A phenylalanine on a helix, alongside strands rich in isoleucine and leucine, marks the site we examined on a bacterial DUF2283 domain-containing protein. Our binder was a nanobody, numbered here sequentially along its chain. Every structure and binding outcome came from a prediction model, and none was measured.

The target sequence was: MKISYDPKIDAMYICFKSGKYDRTKKITDDILVDVTKKGDVLGLEILDAKKQFGDIKQAKIEFSPKPSYQSA

The starting nanobody was: QVQLVESGGGLVQAGGSLRLSCAASGYTSSIGFIGWFRQAPGKEREGVAAMFRKDGVTLYADSVKGRFTISRDKGKNTVYLQMDSLKPEDTATYYCAAVSFDPRGYISEQWGQGTQVTVSS

Backbone model:
């Protein structure tokens, strides 16, 4: 399991497995799910991450900005 | 900090059912996400099911949708995986894992020791 946090937009991504991204489904206003064309769950996008989890340090997180936030 | 203990694994025939339990202890209010992962011999570990603490969002791997159900005890720090219609390809070591957010802003992963599930034909 890989966890990425982008502090510029306060968004967290939790990757469950590798695969070809197809689309993102909205579960709640702050929780989005990335899926493959077949519907396999790849990961979670968590918006307003500090509001939900408090301050986030990079020491145990692989930092990787998620382009879907900026492309949308 | 957070300790996770799995139980409920065993040997079962195809088509049978098992219920796994994951008891969390320690600083459990820091858990933001908890889930089940499995690893079969010679394969990569994969996510099976997960539950988000806030909003109660649940997620399933495509291979287990409709057969497995993740749930939690409302008043307790125990998460369950109900596994129905088991298949031989479900044979694996099942791990409970949590993502915790401590007050200083550090994120940590916590893993249980694993419990063996064996499904015979």
């Amino acid at each position: 399991m890989k966890i990425s946090y982008d502090p510029k937009i306060d968004a967290m991504y939790i990757c469950f497995k590798s695969g070809k991204y197809d689309r993102t489904k909205k579960i709640t206003d702050d929780i989005l799910v990335d899926v493959t064309k077949k519907g396999d769950v790849l990961g979670l996008e968590i918006l307003d991450a500090k509001k939900q989890f408090g301050d986030i340090k990079q020491a145990k997180i692989e930092f990787s900005p998620k382009p879907s936030y900026q492309s949308a | 900090q957070v300790q996770l203990v799995e139980s409920g694994g065993g040997l079962v025939q195809a088509g049978g059912s098992l219920r796994l339990s994951c008891a969390a202890s320690g600083y459990t209010s820091s858990i933001g996400f908890i889930g089940w992962f499995r690893q079969a011999p010679g394969k990569e570990r994969e996510g099976v099911a997960a539950m988000f603490r806030k909003d109660g969002v649940t997620l399933y791997a495509d291979s287990v949708k409709g057969r497995f159900t993740i749930s939690r005890d409302k008043g307790k720090n125990t998460v369950y995986l109900q596994m129905d219609s088991l298949k031989p390809e479900d044979t694996a070591t099942y791990y409970c894992a949590a993502v915790s957010f401590d007050p200083r802003g550090y994120i940590s992963e916590q893993w249980g020791q694993g419990t063996q599930v064996t499904v015979s034909s």

We began with F101V in CDR3, where the original phenylalanine had no reliable contacts because the starting design could not be placed with confidence. Predicted affinity rose sharply, making this the running best. Val101 rested against target Phe53 and Ile56, where a compact side chain probably fitted more easily than a ring.

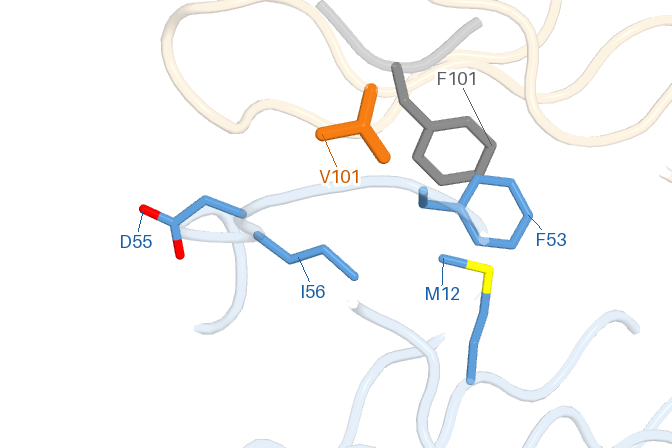
F101V near target Phe53 and Ile56, with the old side chain gray, the new one orange and target residues blue. In every panel, a dashed line is a polar contact in that particular model; the description keeps to bonds found in a majority of the models.

Next came Y106E, replacing a CDR3 tyrosine that leaned on target Gln58. Computed binding hardly moved, so the tyrosine stayed. Glutamate only grazed Gln58, suggesting that this contact contributed little.

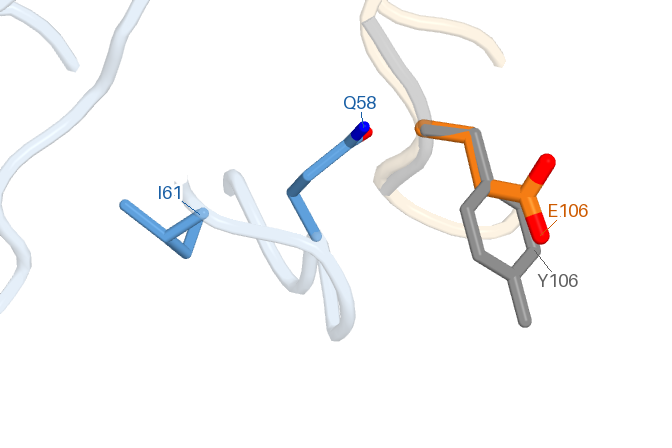
Y106E beside target Gln58 and Ile61.

In G32Q/F52K, the CDR1 glycine had brushed target Gln52 and Phe53, while the CDR2 phenylalanine had lain against target Ile31, Leu44 and Ile46. The candidate was a far poorer predicted binder, with no dependable placement. A charge on that greasy patch or crowding at the glycine could explain it.

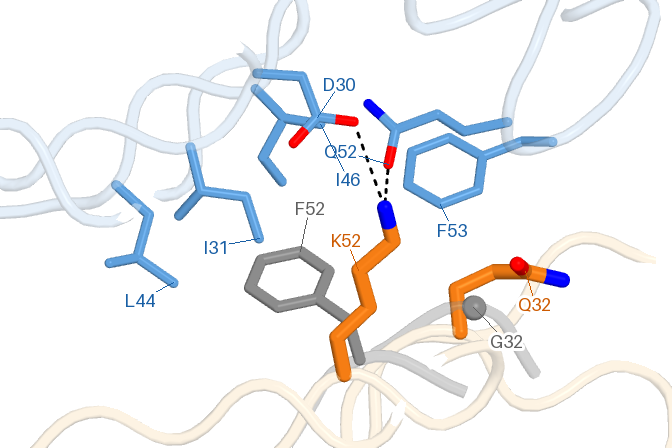
G32Q/F52K among target Ile31, Leu44, Ile46, Gln52 and Phe53.

D55S changed a CDR2 aspartate that hydrogen-bonded to target Gln52. It came out level in the prediction and was not kept. Serine made the same bond, so the charge seemed dispensable.

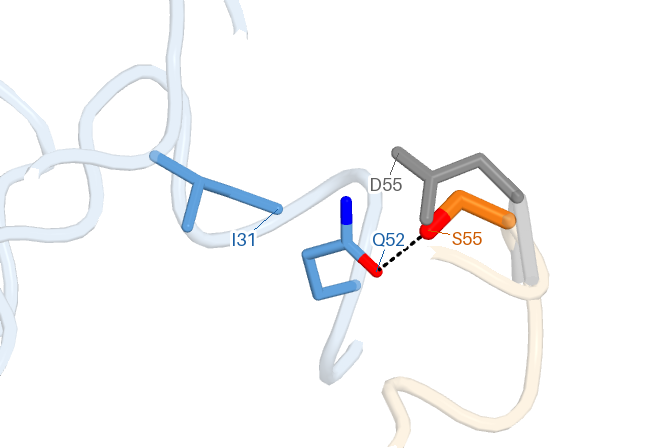
D55S near target Ile31 and Gln52.

F52R/I107L altered that CDR2 phenylalanine along with a CDR3 isoleucine that touched target Ile3, Met12 and Ile56 and hydrogen-bonded through backbone to Gln58. Predicted affinity fell. Arginine gained a salt bridge to target Asp30 and a hydrogen bond to Gln52 but left Leu44 and Ile46, while leucine traded target Ile56 for Ala59. The polar gains apparently did not repay the lost hydrophobic contact.

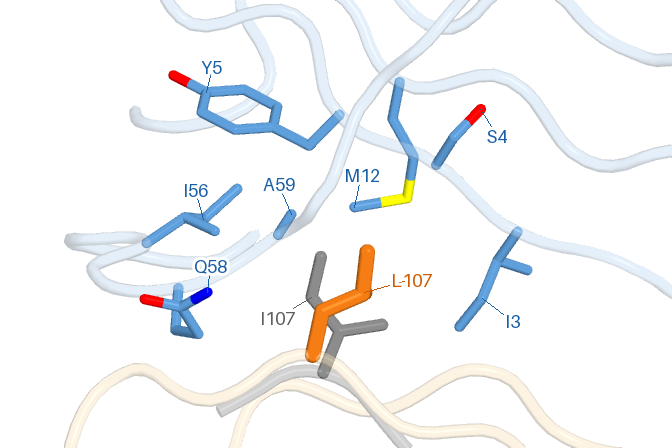
I107L among target Ile3, Met12, Ile56 and Ala59.

G32L/I107Q paired the glycine near target Phe53 with the isoleucine on target Ile3, Met12 and Ile56. Computed binding went down steeply, and the model could not settle on an arrangement. A polar amide among hydrophobic neighbors was one plausible cause, and bulk at binder position 32 another.

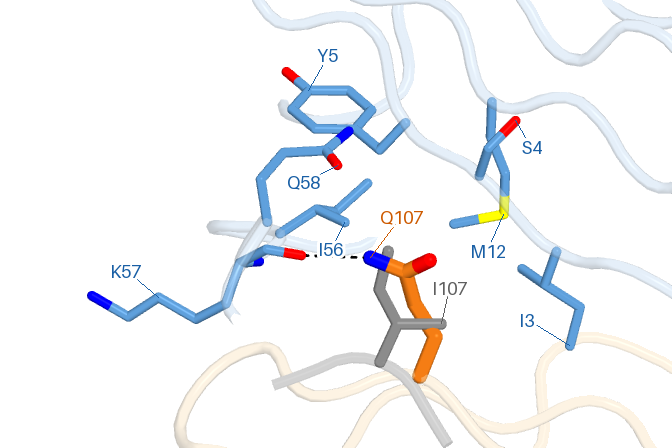
I107Q near target Ile3, Tyr5, Met12 and Ile56.

V99L enlarged a CDR3 valine lying against target Met1, Ile3 and Phe53. Predicted affinity held steady, and valine remained. Leucine exchanged target Met1 for Ile14, so this hydrophobic spot seemed to accommodate either shape.

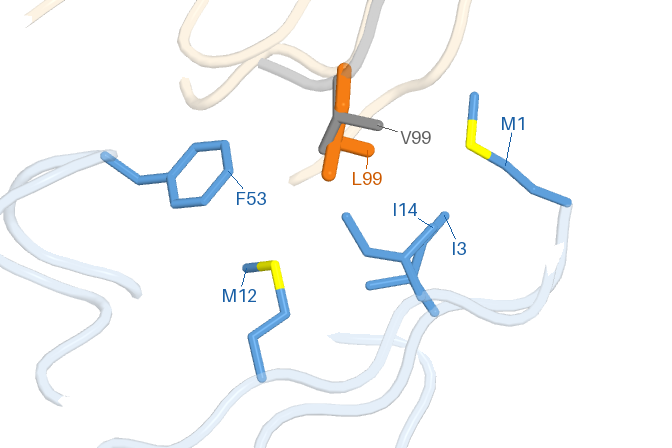
V99L among target Met1, Ile3, Ile14 and Phe53.

I107G removed the side chain that met target Ile3, Met12 and Ile56. This candidate came out far behind in the prediction and had no trustworthy docked position. The lone substitution pointed to binder Ile107 as an anchor, though glycine may also have loosened the loop.

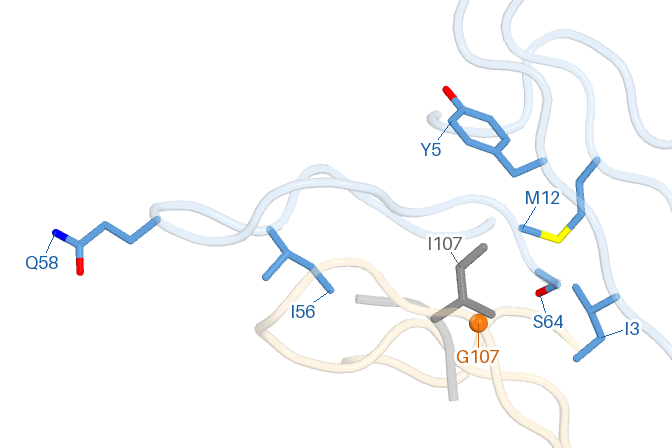
I107G near target Ile3, Tyr5, Met12 and Ile56.

V99E/G105F changed the valine on target Met1, Ile3 and Phe53, plus a CDR3 glycine whose backbone hydrogen-bonded to the backbone of target Lys57 and Gln58. Predicted affinity fell sharply, and the placement became uncertain. Burying a charge or disturbing the backbone pairing might each have been enough.

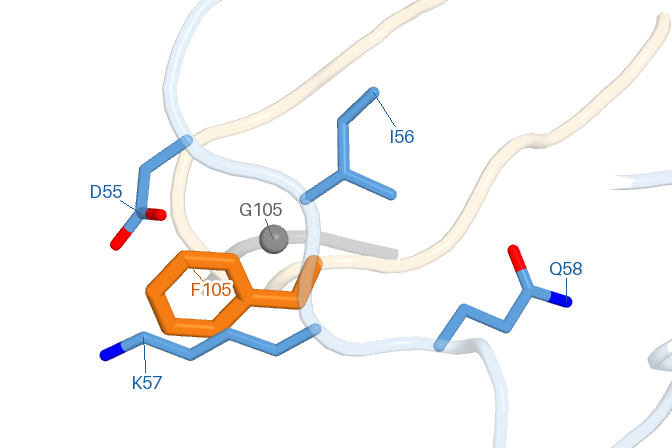
G105F beside target Lys57 and Gln58, with the variant laid onto the earlier design's pose.

F52Y/A97V added a hydroxyl to the ring on target Ile31, Leu44 and Ile46, and enlarged a CDR3 alanine that skimmed target Met1. The result was a poorer predicted binder. Tyrosine kept those partners and valine pressed against Met1, but binder Asp55 lost its bond to target Gln52. Neither substitution could be singled out.

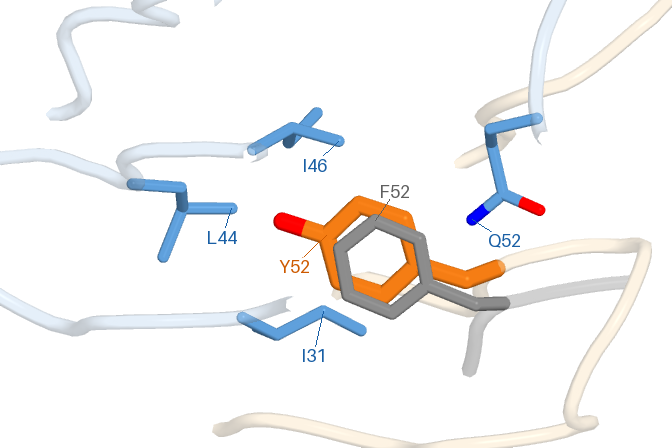
F52Y among target Ile31, Leu44, Ile46 and Gln52.

F33L trimmed a CDR1 ring that contacted target Phe16, Leu44 and Phe53. Computed binding went up, giving a new running best. Leucine retained only target Phe53, while binder Asp62 gained a salt bridge to target Arg23. The smaller residue may have let the surfaces settle differently, since its own contacts did not explain the gain.

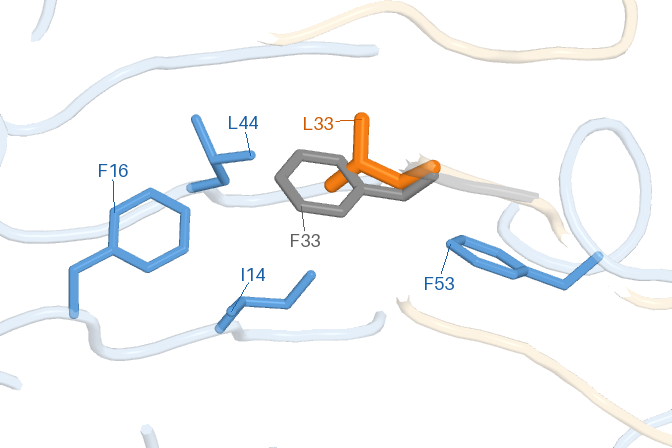
F33L near target Phe16, Leu44 and Phe53.

G32H/I107L returned to the glycine beside target Gln52 and Phe53 and the isoleucine on target Ile3, Met12 and Ile56. The pair came out behind in the prediction. Histidine bonded to the target's Gln52 backbone and touched Phe53, but leucine gave up target Ile3 while reaching Ala59, and binder Val101 lost target Ile56. Disturbed CDR3 packing may have outweighed the additions.

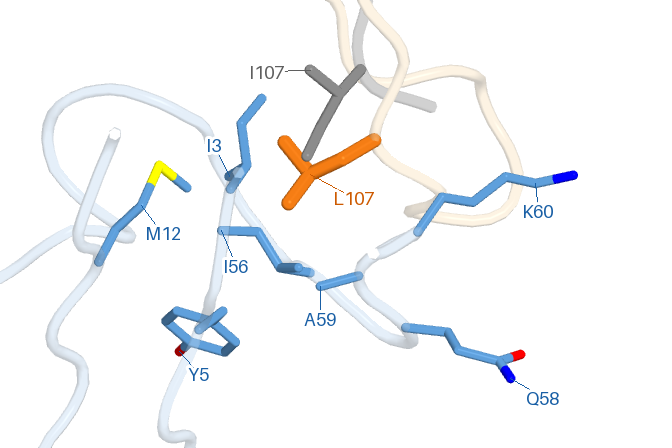
I107L among target Ile3, Met12, Ile56 and Ala59.

L59F replaced a CDR2 leucine resting on target Ile27 and Leu44. The candidate was a better predicted binder and became the running best. The ring kept both partners and added target Phe16 and Val33, probably covering this hydrophobic surface more fully.

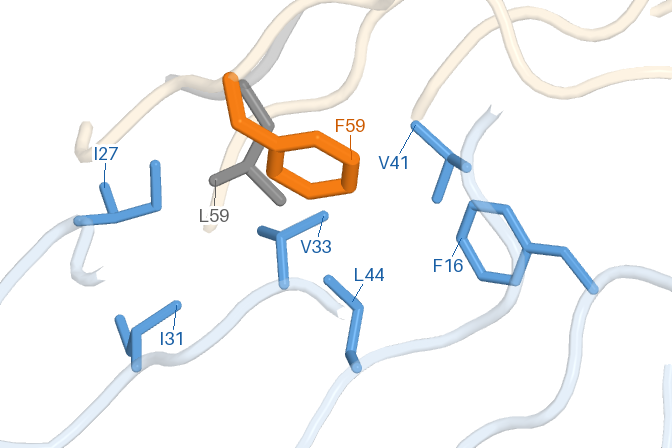
L59F among target Phe16, Ile27, Val33 and Leu44.

F52Y then appeared alone, at a ring that now touched target Ile31, Ile46, Gln52 and Phe53. Computed binding went down a long way. Tyrosine lost target Phe53, and binder Ile107 lost target Ala59. The hydroxyl was likely unwelcome in such nonpolar surroundings.

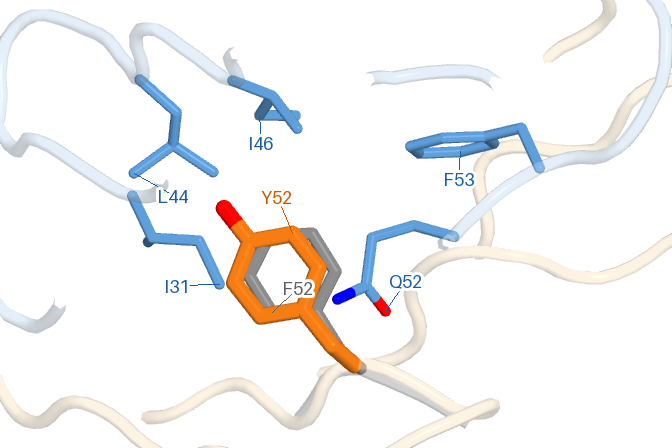
F52Y near target Ile31, Ile46, Gln52 and Phe53.

R53L/F59I changed a CDR2 arginine with no lasting target contact and the ring on target Phe16, Ile27, Val33 and Leu44. Predicted affinity rose, and both substitutions entered the running best. Leu53 likewise made no steady contact, Ile59 kept only target Val33 and Leu44, and framework Glu44 of the binder gained hydrogen bonds to target Ser18. Those bonds may have helped, but neither substitution could claim the credit.

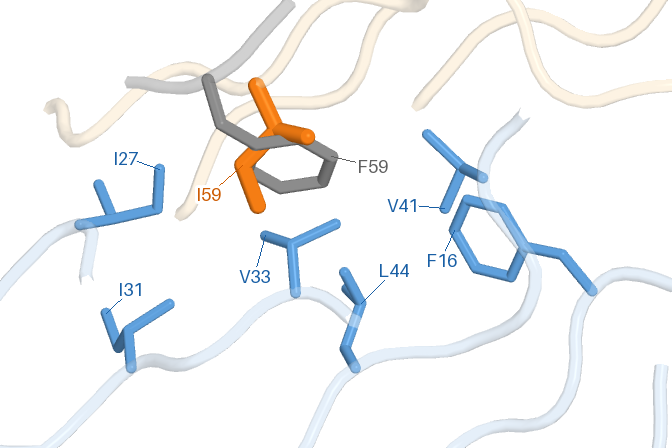
F59I among target Phe16, Ile27, Val33 and Leu44.

V99A/Y106K shortened the valine contacting target Met1, Ile3, Ile14 and Phe53, and replaced the tyrosine now bonded to target Gln58 and lying against Lys60. This was a much poorer predicted binder. The nanobody shifted, alanine reached only target Phe53, and lysine found no steady partner. Since glutamate had been tolerated at binder position 106, the underfilled hydrophobic spot was the likelier cause, though repulsion from target Lys60 remained possible.

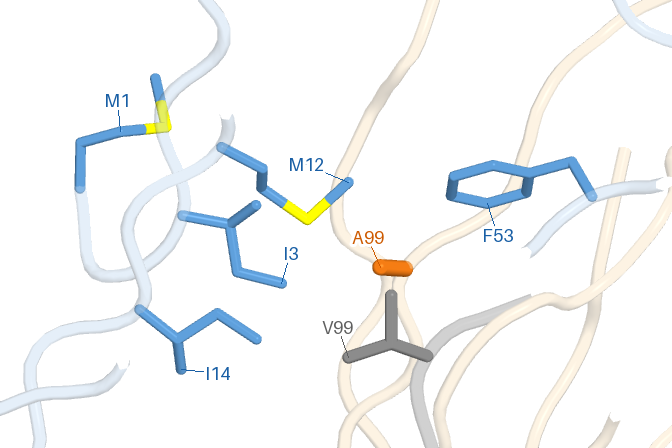
V99A among target Met1, Ile3, Ile14 and Phe53.

I59L swapped the isoleucine on target Val33 and Leu44 for its isomer. It came out behind in the prediction. Leucine touched only target Leu44, and binder Glu44 lost its bond to the target's Ser18 backbone. Reaching target Val33, as both isoleucine and phenylalanine had, seemed to matter.

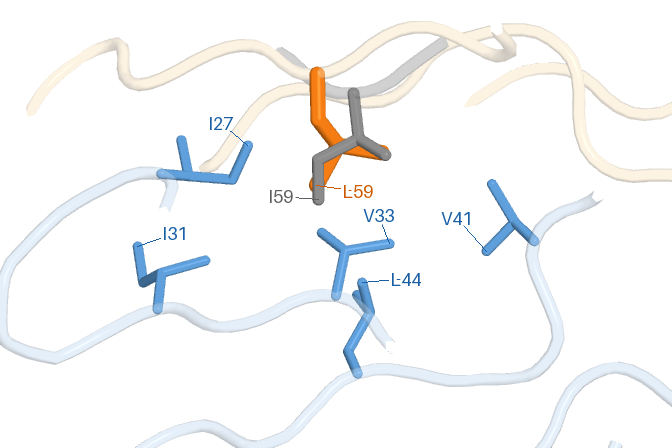
I59L near target Val33 and Leu44.

The overall best therefore carried F33L/R53L/L59I/F101V. It was a far better predicted binder than the start, with a confidently modelled interface.

Its sequence was: QVQLVESGGGLVQAGGSLRLSCAASGYTSSIGLIGWFRQAPGKEREGVAAMFLKDGVTIYADSVKGRFTISRDKGKNTVYLQMDSLKPEDTATYYCAAVSVDPRGYISEQWGQGTQVTVSS

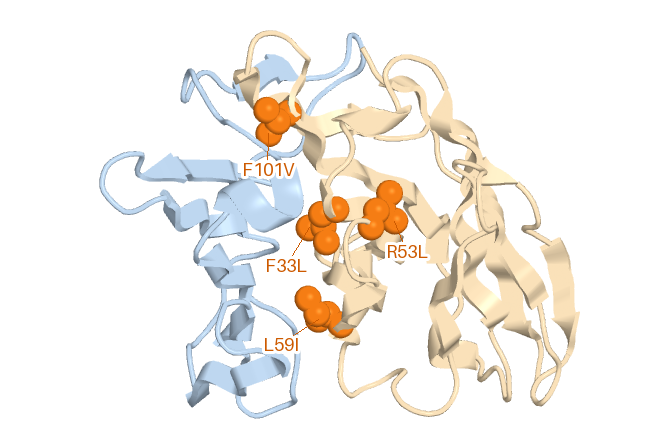
The whole final complex, with the target pale blue, the binder pale orange and side chains that differ from the start as orange spheres.

So what did this target want? The predictions favored well-fitted hydrophobic side chains around target Phe53: leucine at binder position 33, valine at 101, valine or leucine at 99, and phenylalanine at 52, which also covered target Ile31, Leu44 and Ile46. They favored binder Ile107 against target Ile3, Tyr5, Met12 and Ile56, and a side chain at binder position 59 that reached target Val33.

Polar contacts completed the modelled interface, with binder Gly105 pairing with the target backbone, binder Glu44 meeting target Ser18, and binder Asp62 meeting target Arg23 and Lys25. Binder positions 55 and 106 each tolerated an alternative.

The predictions argued against phenylalanine at binder positions 33 and 101, a hydroxyl on the ring at 52, and removal of the side chain at 107. Less certainly, because the substitutions came in pairs, they discouraged charges at 52 or 99, alanine at 99, and replacement of the binder's glycines at 32 and 105.